# Designing a minibinder against human galectin-12

The binder, an 83-residue minibinder, covered a strand-built face of the galectin domain of human galectin-12, where valine, isoleucine and leucine side chains lay among polar residues and loops. Every structure and outcome here was computed, and none was measured.

Target sequence: CSHALPQGLSPGQVIIVRGLVLQEPKHFTVSLRDQAAHAPVTLRASFADRTLAWISRWGQKKLISAPFLFYPQRFFEVLLLFQEGGLKLALNGQGLGATSMNQQALEQLRELRISGSVQLYCVHS

Starting binder: SIMNFEPAAAEIFFGLSRAAARIEQMKELKEAEKFRNELAELYKEINNTPISKKDRKILLEVYKEVKSLLAKNIEIVKYLESQ

The two are predicted to dock like this:
């Protein structure tokens, strides 16, 4: 599933995405993609080893030291807070820290894509 | 969904939304006091942060809903512990 960001992202915006982890989950990703289809920010949840990681656009993996609170057939919530110079991410209310991006890079983002062993419920405010 | 706030109000909304998600995952009654304290701090932030009247009104409405969510989840956990 994907959600278009036609004007990019700016400070003061908050995105809320809710979904359901499927019955036999393997992994899922949350990525922000720019107009050239590069993904400067990717979060990966892996169920086999119960890890969360940031994935760079070149595939470099950085583990996140946070509780893995995802379970088969349970709901989850992703929150994105856009700030000057970066963004903060939370999964199921657990803060995953901030990642730096200059304002121009944030304004170039065009798509939020979530894929893998989840089903999305796109509406909540 | 996409919400638009003044930056300082967005920070508070982020905190309220994170609390709501964690409250929905509450499994033990002893966690309730932690959430009450967290919500009390967020309430102070809503009232003490220089933000527009519009954003403050929205945040107060969200705060009330998260408090109600905590009360509801306390009752669910009490029921589950009684079985």
């Amino acid at each position: 599933c994907s959600h278009a960001l036609p004007q990019g992202l700016s400070p003061g915006q908050v995105i809320i995405v809710r979904g359901l982890v499927l019955q036999e989950p393997k992994h899922f990703t949350v990525s922000l993609r720019d107009q050239a289809a590069h993904a400067p920010v990717t979060l990966r949840a892996s169920f086999a080893d119960r890890t969360l990681a940031w994935i760079s656009r070149w595939g470099q993996k950085k583990l996140i030291s946070a509780p893995f609170l995802f379970y088969p057939q349970r709901f989850f919530e992703v929150l994105l807070l856009f700030q000057e110079g970066g963004l903060k991410l939370a999964l199921n209310g657990q803060g995953l820290g901030a990642t730096s991006m200059n304002q121009q890079a944030l304004e170039q983002l065009r798509e939020l894509r979530i894929s893998g062993s989840v089903q999305l419920y796109c509406v909540h405010s | 969904s996409i919400m638009n706030f003044e930056p300082a109000a967005a920070e508070i909304f982020f905190g309220l939304s994170r609390a709501a998600a964690r409250i929905e995952q509450m499994k033990e009654l002893k966690e309730a006091e932690k959430f009450r304290n967290e919500l009390a701090e967020l309430y102070k932030e809503i009232n003490n942060t220089p933000i527009s009247k519009k954003d403050r009104k929205i945040l107060l409405e969200v705060y009330k809903e998260v408090k109600s969510l905590l009360a509801k989840n306390i009752e669910i956990v009490k029921y589950l512990e009684s079985q």

The binder's N-terminal loop made backbone hydrogen bonds with target Gly12, Val14 and Ile16, while its first helix lay across target Leu79 and Leu81 and reached Asn92 and Gly93. Each mutant was built on and compared with the template, the best binder so far.

1. Asn4Gly+Phe13Ala+Ala21Ser changed residues that had touched target Gln13, Val14 and Ile16, and Asn92, respectively. Basically, it pushed predicted binding far downward. No reliable pose emerged, but shrinking Phe13 plausibly uncovered hydrophobic target surface.

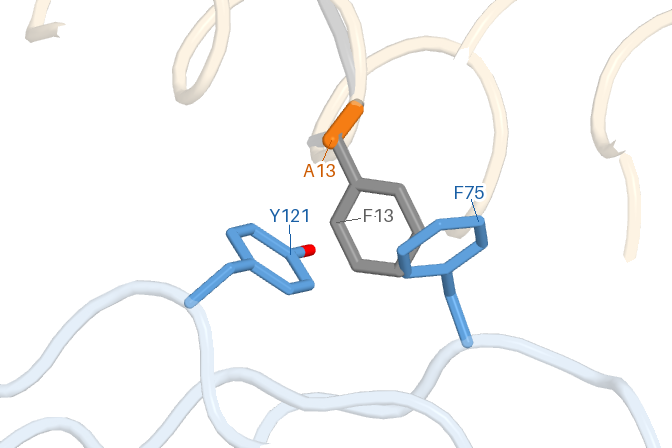
Phe13Ala near target Phe75 and Tyr121, with the old binder overlaid on the new pose (old side chain gray, new orange, target residues blue). These views use one predicted model apiece and draw its polar contacts as dashes; the text counts only contacts that most of the models share.

2. Ala10Gly+Leu60Phe removed a methyl group resting on target Gly12 and altered a third-helix residue outside the interface. Predicted affinity stood about level with that of the template, which was kept. Gly10 only grazed target Gly12, Val14 and Leu81, and the methyl appeared dispensable.

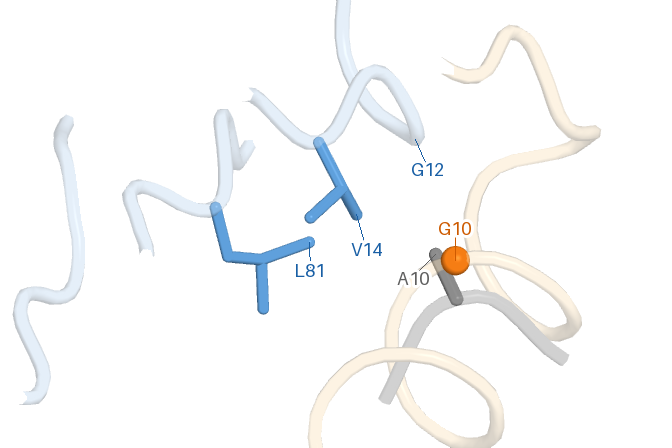
Ala10Gly beside target Gly12, Val14 and Leu81.

3. In Ser1Ile+Arg18Asn+Gln25Trp, the serine had touched target Ile16, His124 and Ser125, the arginine target Ala90 and Gly93, and the glutamine nothing steadily. The mutant was predicted to bind on par with the template and was set aside. Ile1 kept only target Ile16 and Asn18 only Gly93, while Trp25 met target Tyr71, Arg74 and Asn92, perhaps offsetting those losses.

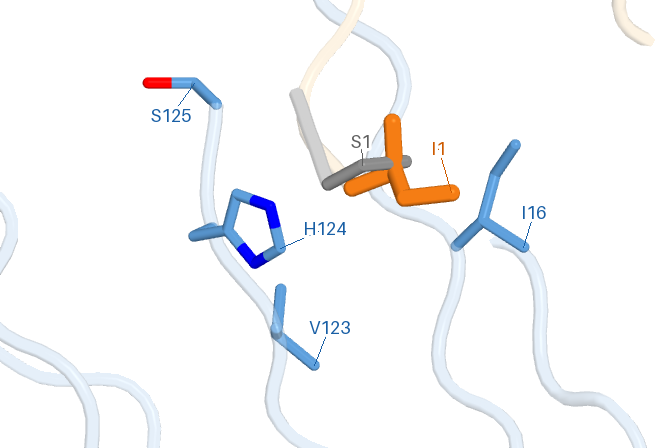
Ser1Ile beside target Ile16, Val123, His124 and Ser125.

4. Phe14Trp+Ala21Thr enlarged a ring seated on target Leu79, Leu81, Lys88 and Ala90, and a residue against target Asn92. With these substitutions, the binder was expected to bind worse. Trp14 added target Leu80 and Leu89, and Thr21 hydrogen-bonded to target Glu77, but binder Arg22 lost target Gly93. Extra contacts did not ensure improvement, possibly because the added bulk shifted the helix.

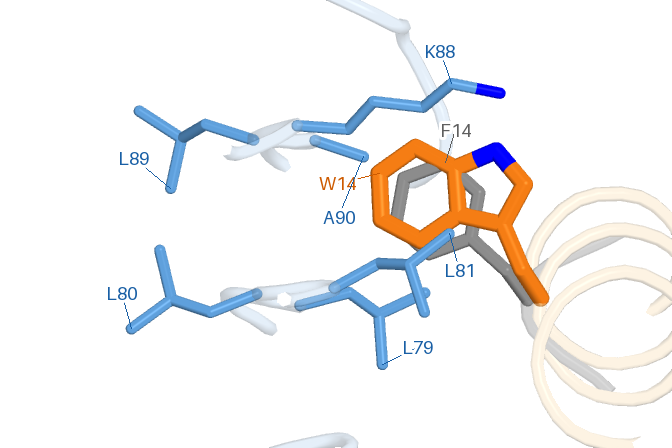
Phe14Trp among target Leu79, Leu81, Lys88 and Ala90.

5. Phe5His+Phe13Asp+Ala21Asn replaced residues that had met target Gly12, Val14 and Ile16, and Asn92, respectively. Upon this change, the modelled complex formed far less readily. The binder could not be placed with confidence. Burying a carboxylate against hydrocarbon is costly, so Asp13 was a natural suspect, though it was not tested alone.

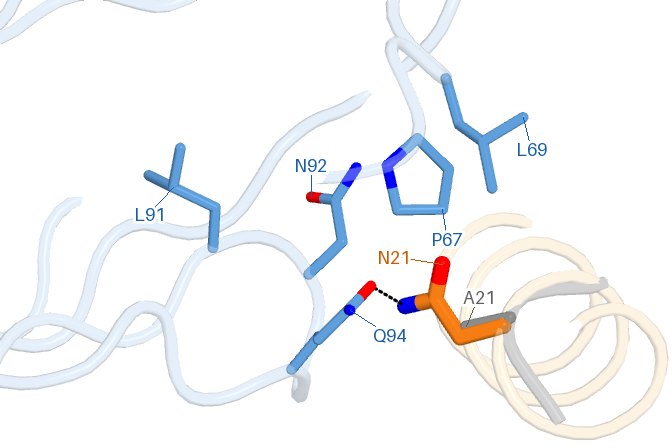
Ala21Asn near target Pro67, Leu69, Leu91, Asn92 and Gln94, with the old binder overlaid on the new pose.

6. Ala10Gly+Ser17Leu+Ala21Ser changed residues lying against target Gly12, Leu79 and Asn92, respectively. The model indicated improved binding, and this mutant became the template. Leu17 spanned target Ile16 and Leu79, binder Ser21 and Gln25 hydrogen-bonded to the backbone of target Asn92, and Gly10 made little contact. Leucine probably suited the hydrophobic patch better than serine, although the gain belonged to the combination.

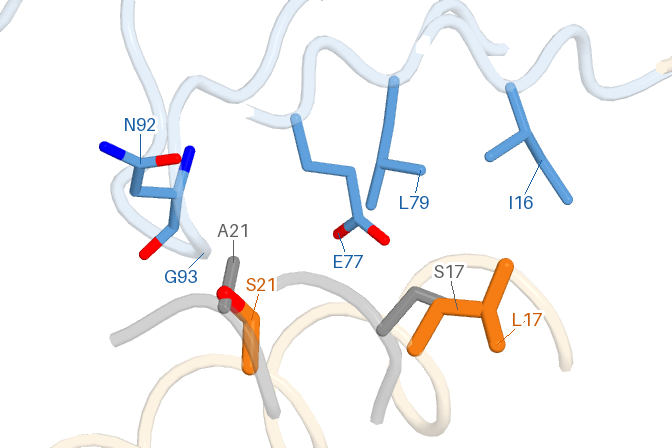
Ala21Ser and Ser17Leu beside target Ile16, Glu77, Leu79, Asn92 and Gly93.

7. In Pro7Ala+Glu11Asp+Arg18Asp, the proline had touched target Pro11, and the arginine target Ala90 and Gly93. The glutamate had rested on target Leu81, hydrogen-bonded to Gln83 and formed a salt bridge with Lys88. The substitutions drove predicted binding sharply downward. The pose was too uncertain to read, but the shorter Asp11 may have failed to reach its partners.

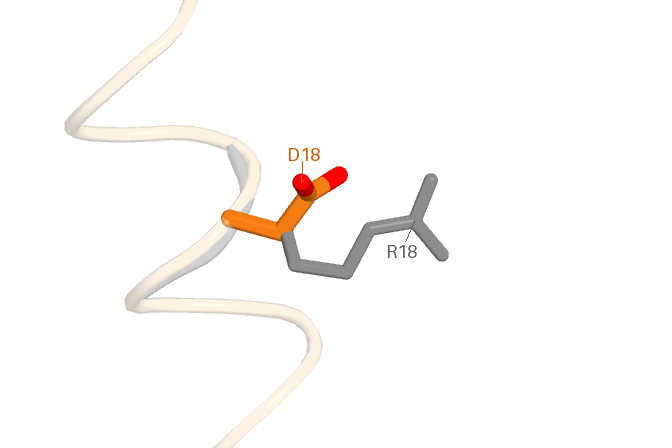
Binder Arg18Asp, with the old binder overlaid on the new pose and no target residue near enough to draw.

8. Arg18Ala+Glu24Arg+Lys57Arg trimmed the binder arginine that had touched target Ala90 and hydrogen-bonded to Gly93, and changed two residues without steady contacts. Computed affinity stood above the template's, so the mutant replaced it. Ala18 still touched target Gly93, whose backbone now hydrogen-bonded to binder Arg22. Arg57 made no contact, and Arg24 sat near the like-charged target Arg18, so the contacts did not readily explain the gain.

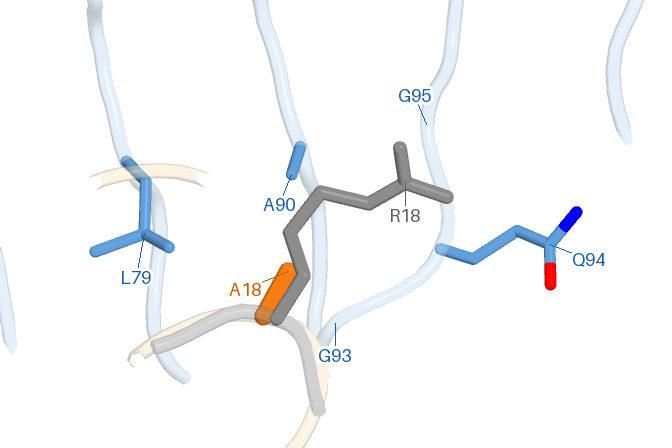
Binder Arg18Ala beside target Leu79, Ala90, Gly93, Gln94 and Gly95.

9. Met3Ser+Glu11Phe+Arg22Asn altered a backbone partner of target Val14, the glutamate engaging target Leu81, Gln83 and Lys88, and the arginine on target Gly93. The binder was predicted to be far looser than the template. No trustworthy pose resulted, but phenylalanine cannot supply glutamate's polar interactions, which may have contributed.

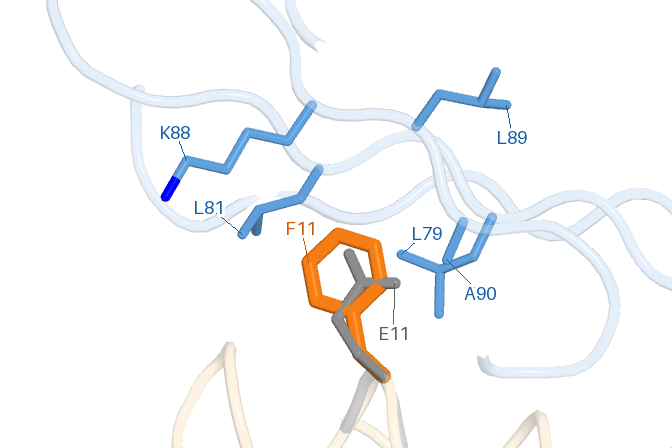
Glu11Phe near target Leu79, Leu81, Lys88 and Ala90, with the old binder overlaid on the new pose.

10. Ala18Met+Ala19Val+Asn73Gln lengthened the residue on target Gly93 and changed two without steady contacts. With this set, the binder would probably bind worse, according to the model. Met18 added target Ala90 and Gln94, and binder Arg24 paired with target Glu77. However, binder Ser1 and Ser21 lost hydrogen bonds to target Ile16 and Asn92, hinting at a less favorable seating.

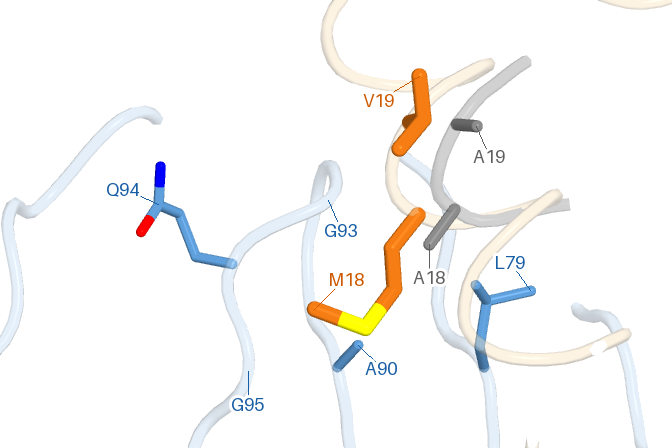
Ala18Met and Ala19Val, with target Leu79, Ala90, Gly93 and Gln94.

11. In Phe5Gln+Glu11Arg+Phe14Leu, Phe5 had brushed target Pro11 through Gln13, Glu11 had engaged target Gln83 and Lys88, and Phe14 had covered the patch around target Leu79 and Leu81. Upon substitution, the complex was predicted to form far less readily. Its geometry was unreliable, leaving repulsion between Arg11 and target Lys88, or loss of the Phe14 ring, as conjectures.

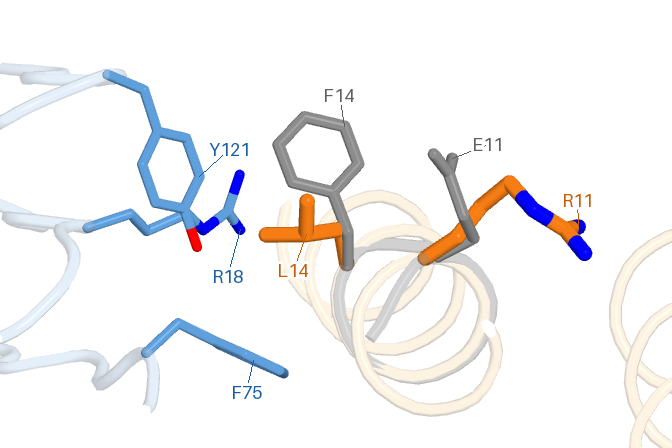
Phe14Leu and Glu11Arg, with target Arg18, Phe75 and Tyr121 and the old binder overlaid on the new pose.

12. Ala8Pro+Ala18Ser+Arg22Lys changed one residue free of steady contacts and two that met target Gly93. The model indicated essentially unaltered binding, and the template stayed. Ser18 and Lys22 both still touched target Gly93. Hydrogen bonds to its backbone were lost, perhaps balanced by a salt bridge from binder Arg24 to target Glu77.

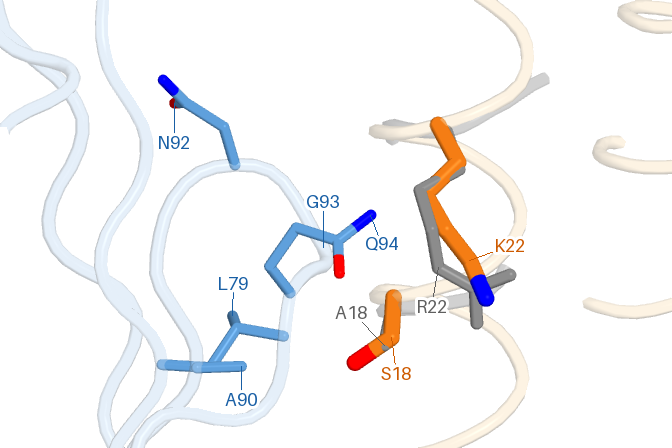
Arg22Lys and Ala18Ser beside target Ala90, Asn92, Gly93 and Gln94.

13. Gly10Phe+Phe14Met+Leu17Tyr replaced the glycine skimming target Gly12, Val14 and Leu81, the ring over target Leu79 and Leu81, and the leucine on target Ile16 and Leu79. Basically, it pushed computed binding far downward. No dependable pose was found. Rings at binder positions 10 and 17 may have crowded the interface, while methionine lacked the flat face of Phe14.

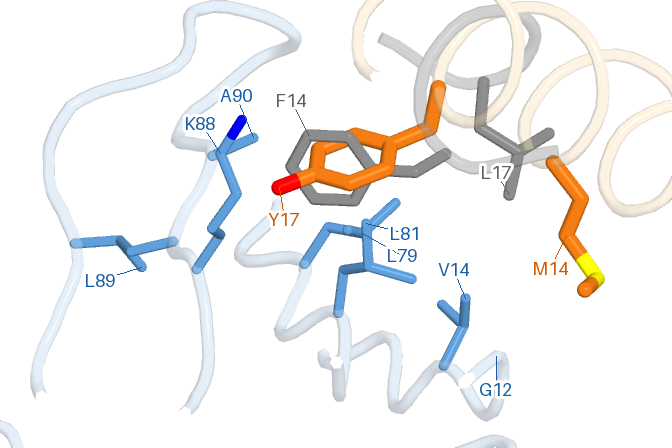
Phe14Met and Leu17Tyr, with target Val14, Leu79, Leu81, Lys88 and Ala90.

14. Phe5Gly+Gly15Glu changed a residue that only brushed target Pro11, Gly12 and Gln13, and another with no steady contact. Predicted affinity stood above the template's, and the mutant was carried forward. Gly5 grazed target Pro11, while Glu15 and binder Arg24 formed salt bridges with target Lys88 and Glu77, respectively. These charge pairs may have outweighed the binder loop's lost backbone hydrogen bonds to target Val14 and Ile16.

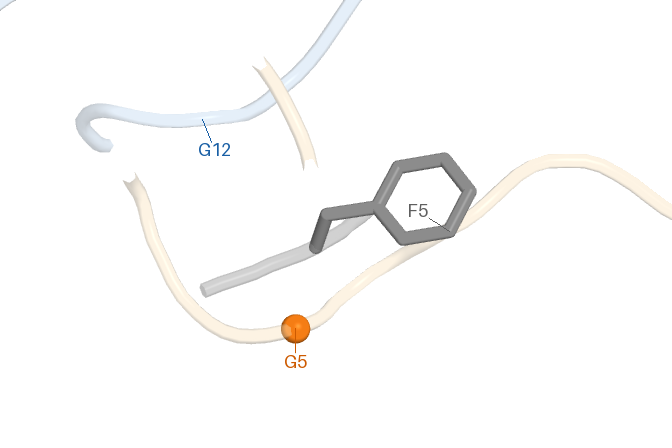
Phe5Gly beside target Gly12.

15. In Ile2Gln+Glu11Gly+Gln25Ile, the isoleucine had touched target His124 and Ser125, the glutamate target Leu81 and Gln83, and the glutamine target Asn92. So altered, the binder was expected to bind worse. Gln2 hydrogen-bonded to target Ser125, but Gly11 scarcely reached target Leu81, and binder positions 21 and 25 both lost hydrogen bonds to target Asn92. The thinner polar network was a plausible cause.

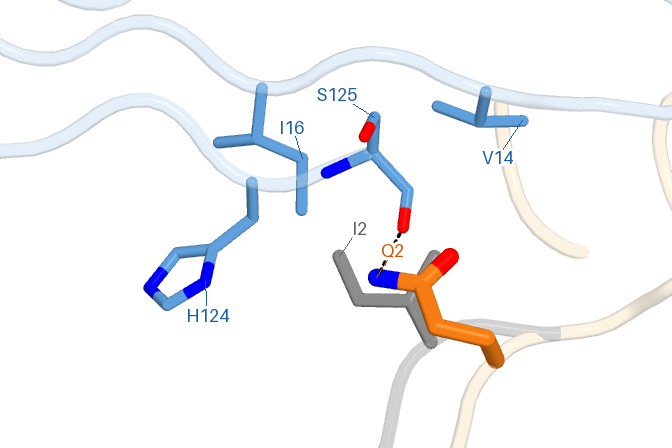
Ile2Gln beside target Val14, Ile16, His124 and Ser125.

16. Asn4Ser+Ala19Val+Lys67Met replaced a residue grazing target Gln13 and two without steady contacts. The modelled complex formed about as readily, and the template was retained. None of the new residues touched the target steadily. Binder Ser21 traded target Asn92 for Glu77, and binder Glu11 regained target Lys88, apparently an even exchange.

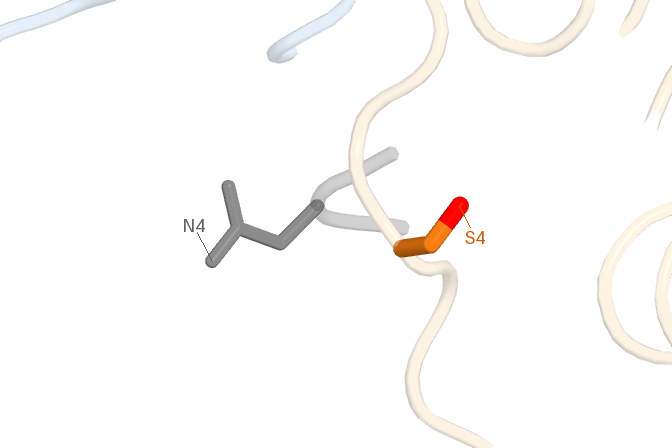
Asn4Ser, with the old binder overlaid on the new pose and no target residue near enough to draw.

The best design was mutant 14, predicted to bind far better than the starting binder. It carried Phe5Gly+Ala10Gly+Gly15Glu+Ser17Leu+Arg18Ala+Ala21Ser+Glu24Arg+Lys57Arg.

Final binder: SIMNGEPAAGEIFFELLAAASRIRQMKELKEAEKFRNELAELYKEINNTPISKKDRRILLEVYKEVKSLLAKNIEIVKYLESQ

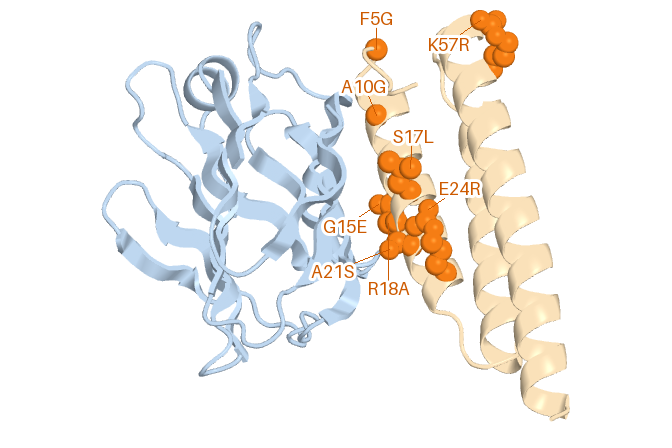
The final complex, with the target pale blue, the binder pale orange and side chains that differ from the start as orange spheres.

The predictions favored a first helix with a hydrophobic center: Phe13 on target Val14, Phe14 on target Leu79, Leu81, Lys88 and Ala90, and Leu17 across target Ile16 and Leu79. Small residues suited binder positions 10 and 18. Around this center they favored matched polar groups, with Glu11 on target Gln83, Glu15 on target Lys88 and Arg24 on target Glu77, while Ser21, Arg22 and Gln25 hydrogen-bonded to the backbone of target Asn92 or Gly93. Backbone pairing by the binder's N-terminal loop seemed less important.

The predictions disfavored every mutant that replaced binder Glu11, Phe13 or Phe14, including the one that also put aromatic rings at positions 10 and 17. Those substitutions always came with others, so their individual costs remained inferences, but they were the clearest changes to avoid.